The target was an acylphosphatase from Gamasina.

Target sequence: MSRCFAKLWISALVVLSTTLWWNLDHLLDLDAMTLRACSFEVFGLVQGVFFRKYTQQEAVKLGVVGWIRNTARGTVEGEIQGPEDNYGDMKRWLETKGSPQSEIAKAIFSDERTIDKRDFESFDIRRTR

Starting nanobody sequence: EVQLQASGGGLVQAGGSLRLSCAASGRTFDLLFMAWFRQAPGKEREFVTAIRLIGGYASYTDSVKGRFTISRDNAKNTVYLEMNSLKPEDTAVYYCATVLAGTEVDLRSPSSWQYWGQGTQVTVSS

Predicted starting complex, target first:
């Protein structure tokens, strides 16, 4: 009888400790390496003012990969992928800063997701679609 | 080839208003920006404002924000500069300029602009 209860308590402690270890592992290791991705479109004075060039430069600085292009409707669009903190910084840059002579009216982010690996090797400027 | 015709300059008292026009002709179907620059006596040509013809987004130099408004009429290939609350410091020859689509331009640099109109004189008396 007492040995049966001891096995239940040891099993509960093992389950609790592995759960705590798993949560701590996520906080210390996986959040720092968690990769995020999204598509974006930026509206405003964003074509012809080196927006794509400055976006590429900021992406390289932040270790963010993906692509950007001009659209026929006068916007820029693309995809960004990177570690969560740098991805967040890149989104803020696209939303509020841009190139020195750009004027951002709004930025739309879509298909935001966690990914297992990067789908791109660099941040590339693509041809107008 | 693009030709630009600026007009609407004149003499006005401080606090007054003027409206400049810049009409484009020739190869006008793929213009990206139209802009106004100005050159005061003894000074270099400086950026005033530009408008992106698709979407109508505009940029202004700080000294004219809230007083000047650029607008476009794409059907007429014309841009306008409404100048209100004019100051003697606004006295200059005003030039319009444009660039073709596919170009990256430093808006503030005159050398980035491909086609220029002849200037129109604006004189603001105190």
């Amino acid at each position: 009888m007492s040995r049966c209860f001891a096995k239940l308590w040891i099993s509960a402690l093992v389950v609790l400790s592995t759960t705590l270890w798993w949560n701590l592992d996520h906080l210390l290791d996986l959040d720092a390496m968690t990769l995020r991705a999204c598509s974006f479109e930026v509206f405003g004075l964003v074509q012809g003012v080196f927006f794509r060039k400055y976006t590429q430069q900021e992406a390289v600085k932040l270790g963010v990969v993906g692509w950007i292009r001009n659209t026929a409707r006068g916007t820029v669009e693309g995809e960004i992928q990177g570690p969560e903190d740098n991805y967040g910084d890149m989104k803020r840059w696209l939303e509020t800063k841009g190139s020195p002579q750009s004027e951002i009216a709004k930025a739309i982010f879509s298909d935001e997701r966690t990914i297992d690996k990067r789908d791109f090797e660099s941040f590339d400027i693509r041809r107008t679609r | 080839e693009v030709q630009l015709q600026a007009s609407g300059g004149g003499l006005v008292q401080a606090g007054g208003s003027l409206r400049l026009s810049c009409a484009a002709s020739g190869r006008t179907f793929d213009l990206l920006f139209m802009a106004w620059f100005r050159q005061a006596p003894g000074k270099e040509r400086e950026f005033v404002t530009a408008i992106r013809l698709i979407g109508g987004y505009a940029s202004y130099t700080d000294s004219v924000k809230g007083r000047f408004t650029i607008s476009r009429d794409n059907a007429k290939n014309t841009v306008y500069l409404e100048m209100n609350s004019l100051k003697p410091e606004d006295t200059a020859v005003y030039y319009c300029a444009t660039v073709l689509a596919g170009t990256e331009v430093d808006l503030r640099s005159p050398s980035s602009w491909q086609y220029w109109g002849q200037g129109t004189q604006v004189t603001v008396s105190s």

All structures and binding outcomes described here were computational predictions, not measurements.

There was reason to expect that p.Ile54Pro with p.Glu104Asp (numbered sequentially along each chain) made binding weaker than in the starting nanobody. In CDR2, Ile54 had grazed target Ala72, Arg73 and Gly74, whereas proline found no stable contact. In CDR3, the shorter Asp104 kept glutamate's packing against target Gly48 and Phe50, its hydrogen bonds to the Val49 and Phe50 backbone and its salt bridge with target Arg52, and added a bond to the Gly48 backbone. The contacts hinted at a cost from proline in this setting, but neither substitution was tested alone. The starting nanobody remained the template, the best design so far on which each variant was built.

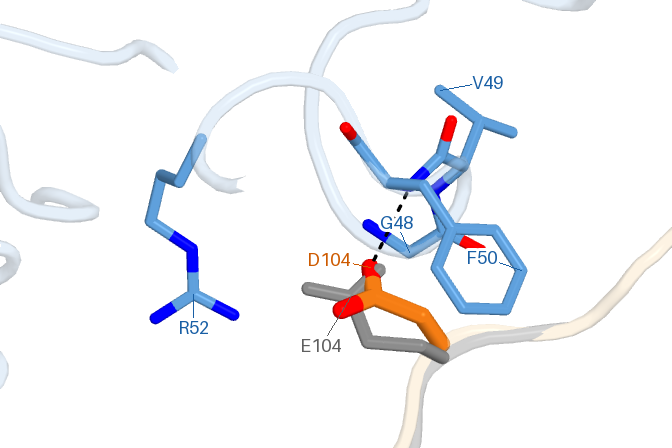
The p.Glu104Asp substitution, with the old side chain in gray, the new one in orange and target Gly48, Val49, Phe50 and Arg52 in blue. The close-ups each come from a single predicted structure, whose polar contacts are dashed; the text follows the consensus of the predictions, so the two can differ.

One would have expected the variant with p.Ile54Trp and p.Ala58Thr to bind far more weakly than the template. Both CDR2 positions had been peripheral, Ile54 beside target Ala72 to Gly74 and Ala58 beside target Leu45 and Glu103. The variant could not be placed reliably on the target, so crowding by the larger side chains was only a possible explanation.

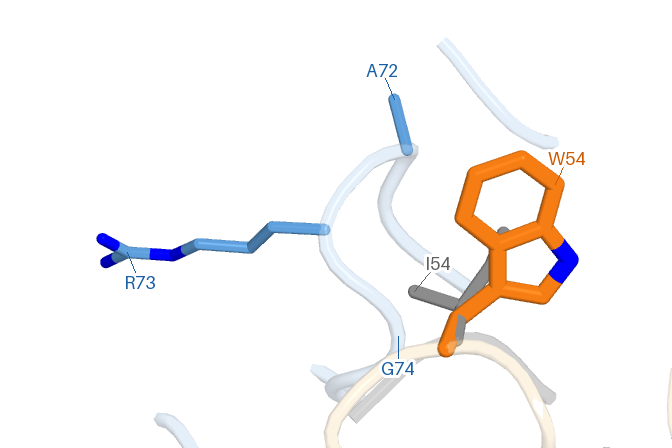
The p.Ile54Trp substitution beside target Ala72, Arg73 and Gly74.

The predicted interface for p.Arg52Leu with p.Glu104Asp was far better than the template's. Binder Arg52 had lain against target Gln47 and hydrogen-bonded to it, while leucine only brushed target Gly44, Gln47 and Gly74. Nearby, binder Ile54 settled against Gly74, and Asp104 again added a bond to the target Gly48 backbone. Since Asp104 had also appeared in a losing variant, removing a long, charged side chain from a largely uncharged patch seemed the likelier source of the gain. This variant became the template.

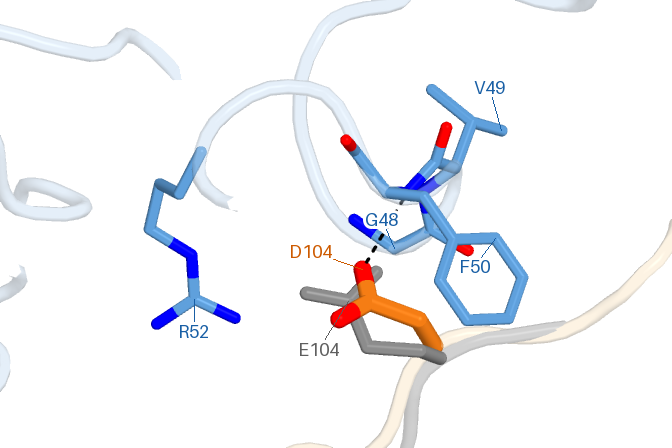
The p.Glu104Asp substitution with target Gly48, Val49, Phe50 and Arg52.

Carrying p.Tyr57Phe, p.Thr103Ala, p.Val105Ala and p.Arg108Lys, the nanobody was predicted to be a far weaker binder than the template. Phe57 still rested on target Gly44, Leu45 and Ala105, and binder residue 105 kept its backbone hydrogen bond with target Gly48. Binder residues 103 and 108 stayed in marginal contact with target Gly48 and Gln101, respectively. The contacts did not explain the loss, and the set was dropped.

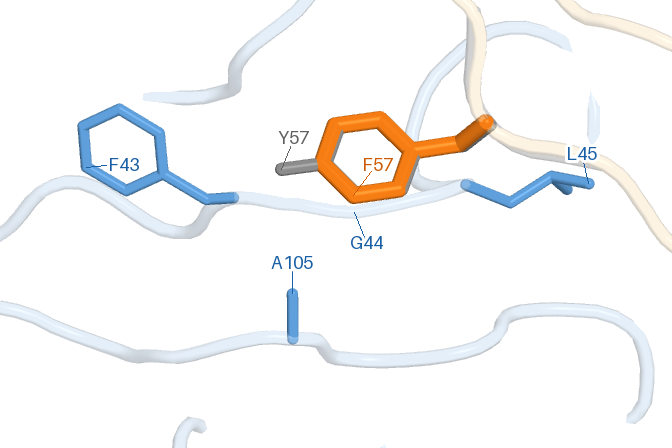
The p.Tyr57Phe substitution with target Phe43, Gly44, Leu45 and Ala105.

There was reason to expect that p.Phe33Asn made binding much weaker. In CDR1, Phe33 had covered target Leu45, Gly48 and Val49, whereas asparagine made no lasting contact. A small polar amide was presumably a poor partner for this nonpolar patch, and new packing between binder Leu52 and target Leu45 did not compensate. The template kept Phe33.

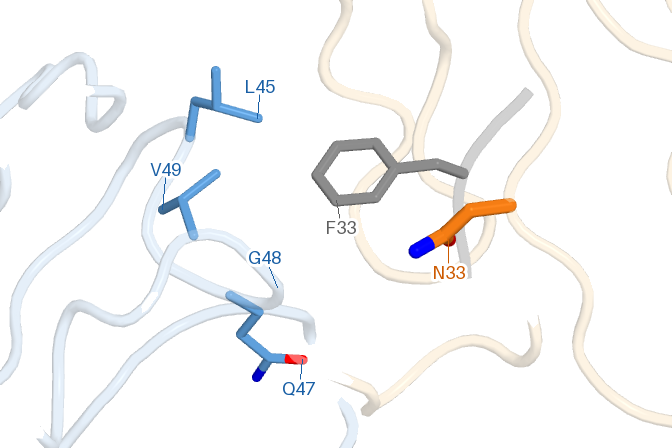
The p.Phe33Asn substitution near target Leu45, Gln47, Gly48 and Val49.

One would have expected the p.Asp106Glu variant to bind more weakly than the template. Asp106 in CDR3 had hydrogen-bonded to target Gln101, and glutamate preserved that bond while also reaching target Phe50. The added contact left the decline unexplained, although a longer, more flexible side chain may have cost more to hold in place. Asp106 was retained.

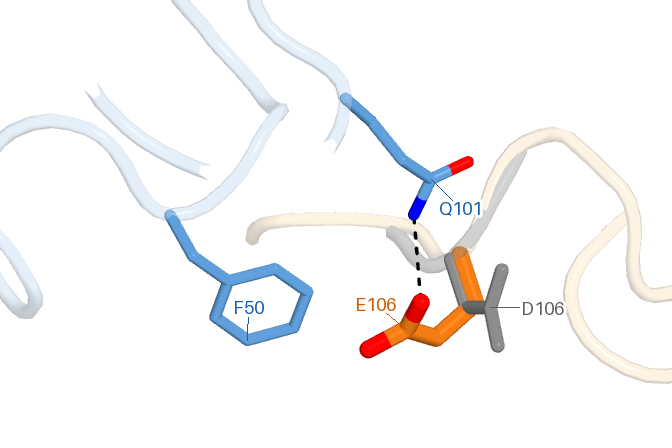
The p.Asp106Glu substitution with target Phe50 and Gln101.

For p.Phe33Leu, the modelled interface was better than the template's. Leucine kept the contacts with target Leu45 and Gly48 but gave up Val49. Around it, binder Leu32 now met target Gln47, and binder Leu52 pressed against target Leu45 and Gly74. Unlike asparagine, leucine apparently preserved the nonpolar contact, while its smaller size relative to phenylalanine may have let its neighbours approach. The substitution entered the template.

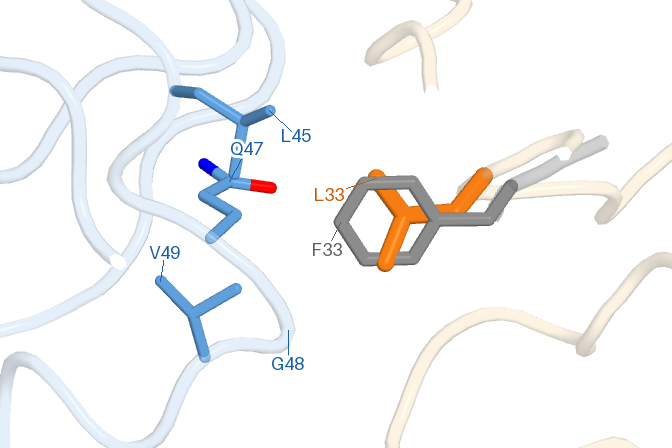
The p.Phe33Leu substitution near target Leu45, Gln47, Gly48 and Val49.

Carrying p.Ile54Pro, p.Ala101Ser, p.Arg108Lys and p.Ser109Ala, the nanobody was predicted to be a stronger binder than the template. This time Pro54 sat against target Arg73 and Gly74, as Ile54 did in this template. Binder residues 101 and 109 had no consistent target contact before or after, and residue 108 still only skimmed target Gln101. Proline might have stiffened CDR2 in a useful shape, but the contacts gave no explanation and no single substitution could be credited. All four were carried forward.

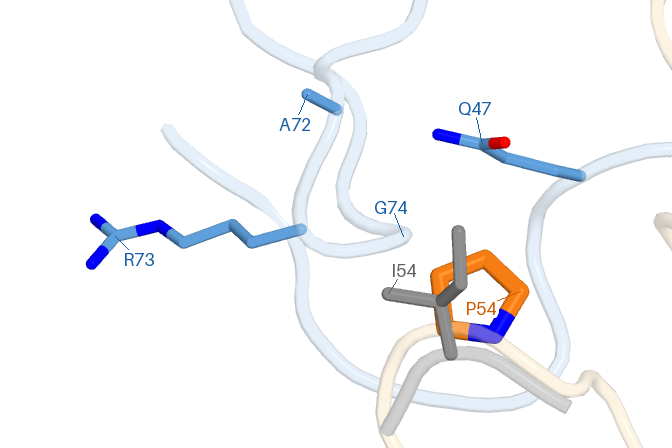
The p.Ile54Pro substitution with target Gln47, Ala72, Arg73 and Gly74.

There was reason to expect that p.Tyr57Arg with p.Asp104Ser made binding far weaker. Tyr57 had spanned target Phe43, Gly44, Leu45 and Ala105, while Asp104 had engaged the target's Gly48 to Phe50 loop and Arg52. No dependable binding arrangement emerged for the variant. Losing an aromatic surface and an acidic anchor together plausibly undermined two parts of the interface, though their shares could not be separated. The template was unchanged.

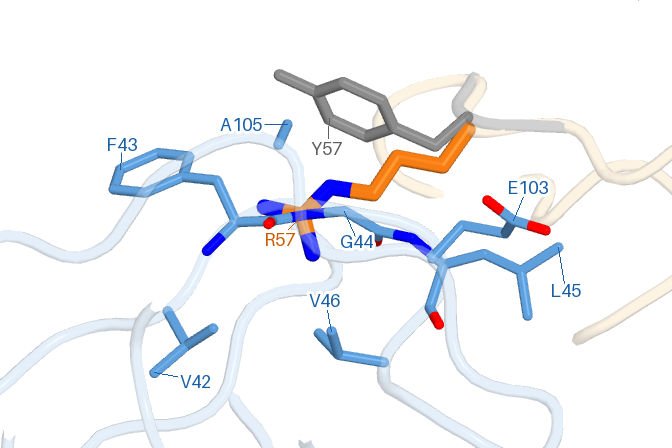
The p.Tyr57Arg substitution, overlaid on the template's pose, with target Val42 to Val46, Glu103 and Ala105.

One would have expected the p.Ser59Gly variant to bind about as tightly as the template. Ser59 in CDR2 had touched and hydrogen-bonded to target Glu103, whereas glycine made only glancing contact with target Leu45 and Glu103. Binder Leu33 also lost its packing against Leu45. The serine's bond seemed to contribute little, perhaps because water could satisfy the glutamate equally well. Ser59 stayed in the template.

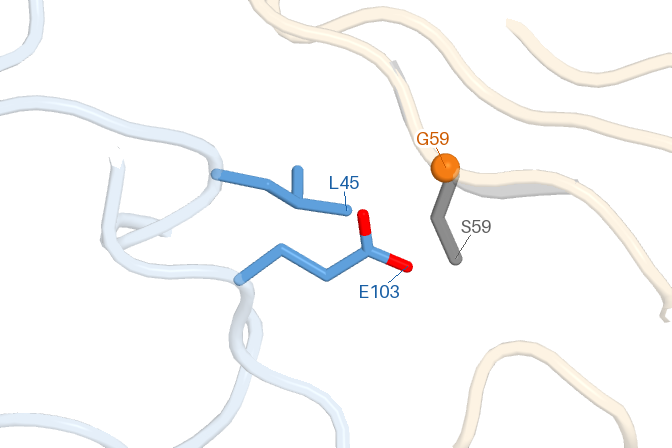
The p.Ser59Gly substitution beside target Leu45 and Glu103.

The computed interface for p.Asp104Glu was about equal to the template's. Restoring glutamate kept the loop packing, the bonds to the target Val49 and Phe50 backbone and the salt bridge with target Arg52, and added a bond to the Gly48 backbone. Either acid therefore appeared to serve, which supported p.Arg52Leu as the source of the earlier large gain. The template kept Asp104.

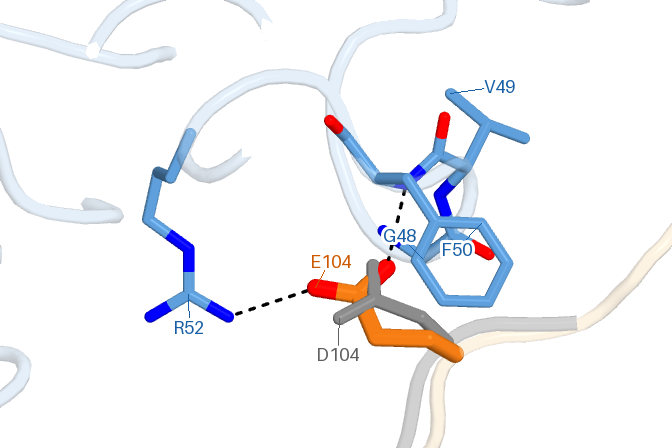
The p.Asp104Glu substitution with target Gly48, Val49, Phe50 and Arg52.

Carrying p.Leu33Asn, p.Ala50Tyr, p.Asp104His and p.Val105Ile, the nanobody was predicted to be a far weaker binder than the template. Its position on the target was too uncertain for new contacts to be read. The substitutions removed the leucine facing target Leu45 and Gly48 and the acid paired with target Arg52. They also enlarged binder Ala50, which had grazed Leu45, and Val105, whose backbone had bonded to Gly48. Asn33 had already fared badly alone, making it one plausible cause. None was kept.

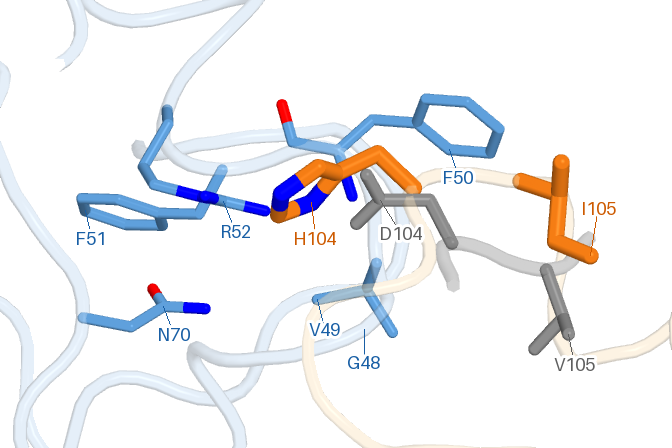
The p.Asp104His and p.Val105Ile substitutions, overlaid on the template's pose, with target Gly48 to Arg52 and Asn70.

There was reason to expect that p.Asp104Tyr made binding weaker. Tyrosine still lay against target Gly48 and Phe50, but the bonds to the Val49 and Phe50 backbone disappeared, and a hydrogen bond replaced the salt bridge with target Arg52. This suggested that the site preferred a carboxylate, which can accept bonds from backbone amides while pairing with arginine. Asp104 was retained.

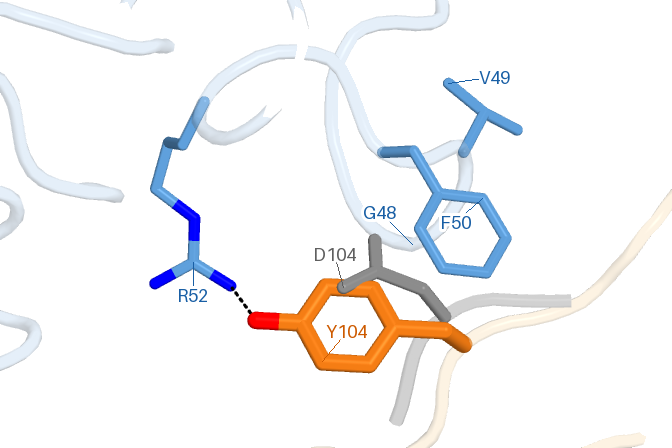
The p.Asp104Tyr substitution with target Gly48, Val49, Phe50 and Arg52.

One would have expected the variant with p.Leu52Phe and p.Leu107Phe to bind much more weakly than the template. Binder Phe52 added target Gly44 to leucine's contacts with Leu45, Gln47 and Gly74. In CDR3, Phe107 added target Leu45 to Val49 and Gln101 and kept its backbone bond to Gln101, which the binder Val105 backbone now bonded to as well. However, binder Pro54 lost target Arg73, Tyr57 lost target Phe43, and Ser59 lost its bond to target Glu103. The two rings may have crowded Leu45 and displaced CDR2, though neither was tested alone. Both leucines stayed.

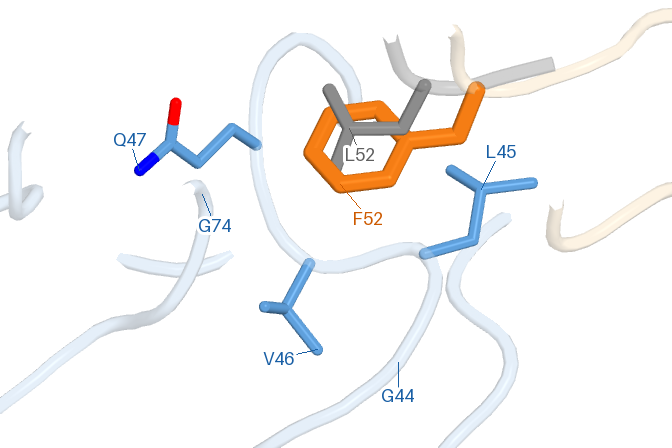
The p.Leu52Phe substitution with target Gly44 to Gln47 and Gly74.

For p.Tyr57Phe, the predicted interface was roughly as good as the template's. The ring remained on target Gly44, Leu45 and Ala105, although it lost Phe43, and binder Leu33 no longer packed against Leu45. The hydroxyl thus seemed dispensable. Since Lys108 had also been tolerated, suspicion for the earlier loss involving Phe57 shifted toward p.Thr103Ala or p.Val105Ala, with the caveat that the templates differed. Tyr57 was kept.

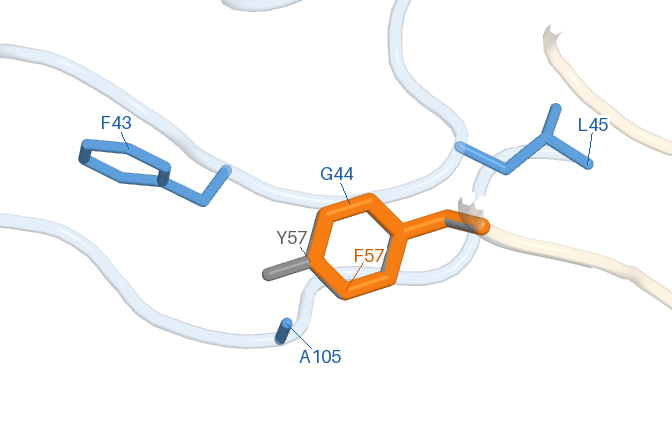
The p.Tyr57Phe substitution beside target Phe43, Gly44, Leu45 and Ala105.

The best design carried p.Phe33Leu, p.Arg52Leu, p.Ile54Pro, p.Ala101Ser, p.Glu104Asp, p.Arg108Lys and p.Ser109Ala. It was predicted to bind far better than the starting nanobody, with a confidently modelled interface.

Final nanobody sequence: EVQLQASGGGLVQAGGSLRLSCAASGRTFDLLLMAWFRQAPGKEREFVTAILLPGGYASYTDSVKGRFTISRDNAKNTVYLEMNSLKPEDTAVYYCATVLSGTDVDLKAPSSWQYWGQGTQVTVSS

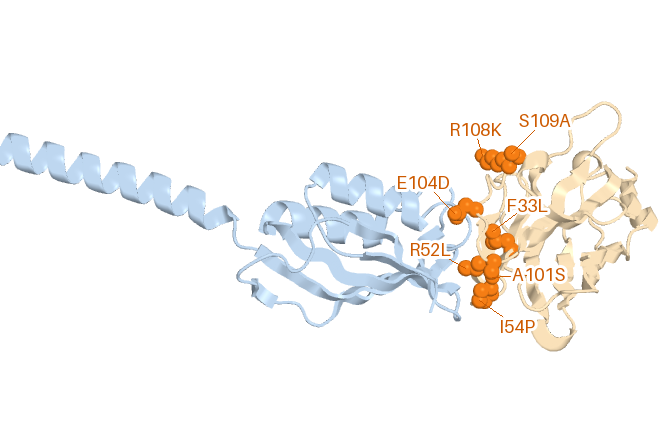
The whole final complex, with the target in pale blue, the binder in pale orange and side chains that differ from the start as orange spheres.

Overall, the predictions favored moderately sized nonpolar side chains around target Leu45, Gln47 and Gly48, particularly leucine at binder positions 33 and 52, supported by Leu32. They favored tyrosine or phenylalanine at binder position 57, over target Gly44, Leu45 and Ala105. Isoleucine or proline at position 54 fitted beside target Arg73 and Gly74 once Leu33 and Leu52 were present. In CDR3, they favored aspartate or glutamate at position 104 to engage the target's Val49 and Phe50 backbone and Arg52, with binder Val105 bonded through its backbone to target Gly48, and Asp106 and Leu107 holding target Gln101. Binder Ser59 appeared to matter little.

The predictions argued against asparagine at binder position 33, loss of the acid at 104 and glutamate at 106. Less certainly, because these came only in combinations, they disfavored arginine at 52 or 57, bulky aromatics at 50, 52, 54 or 107, and trimming 103 and 105 to alanine.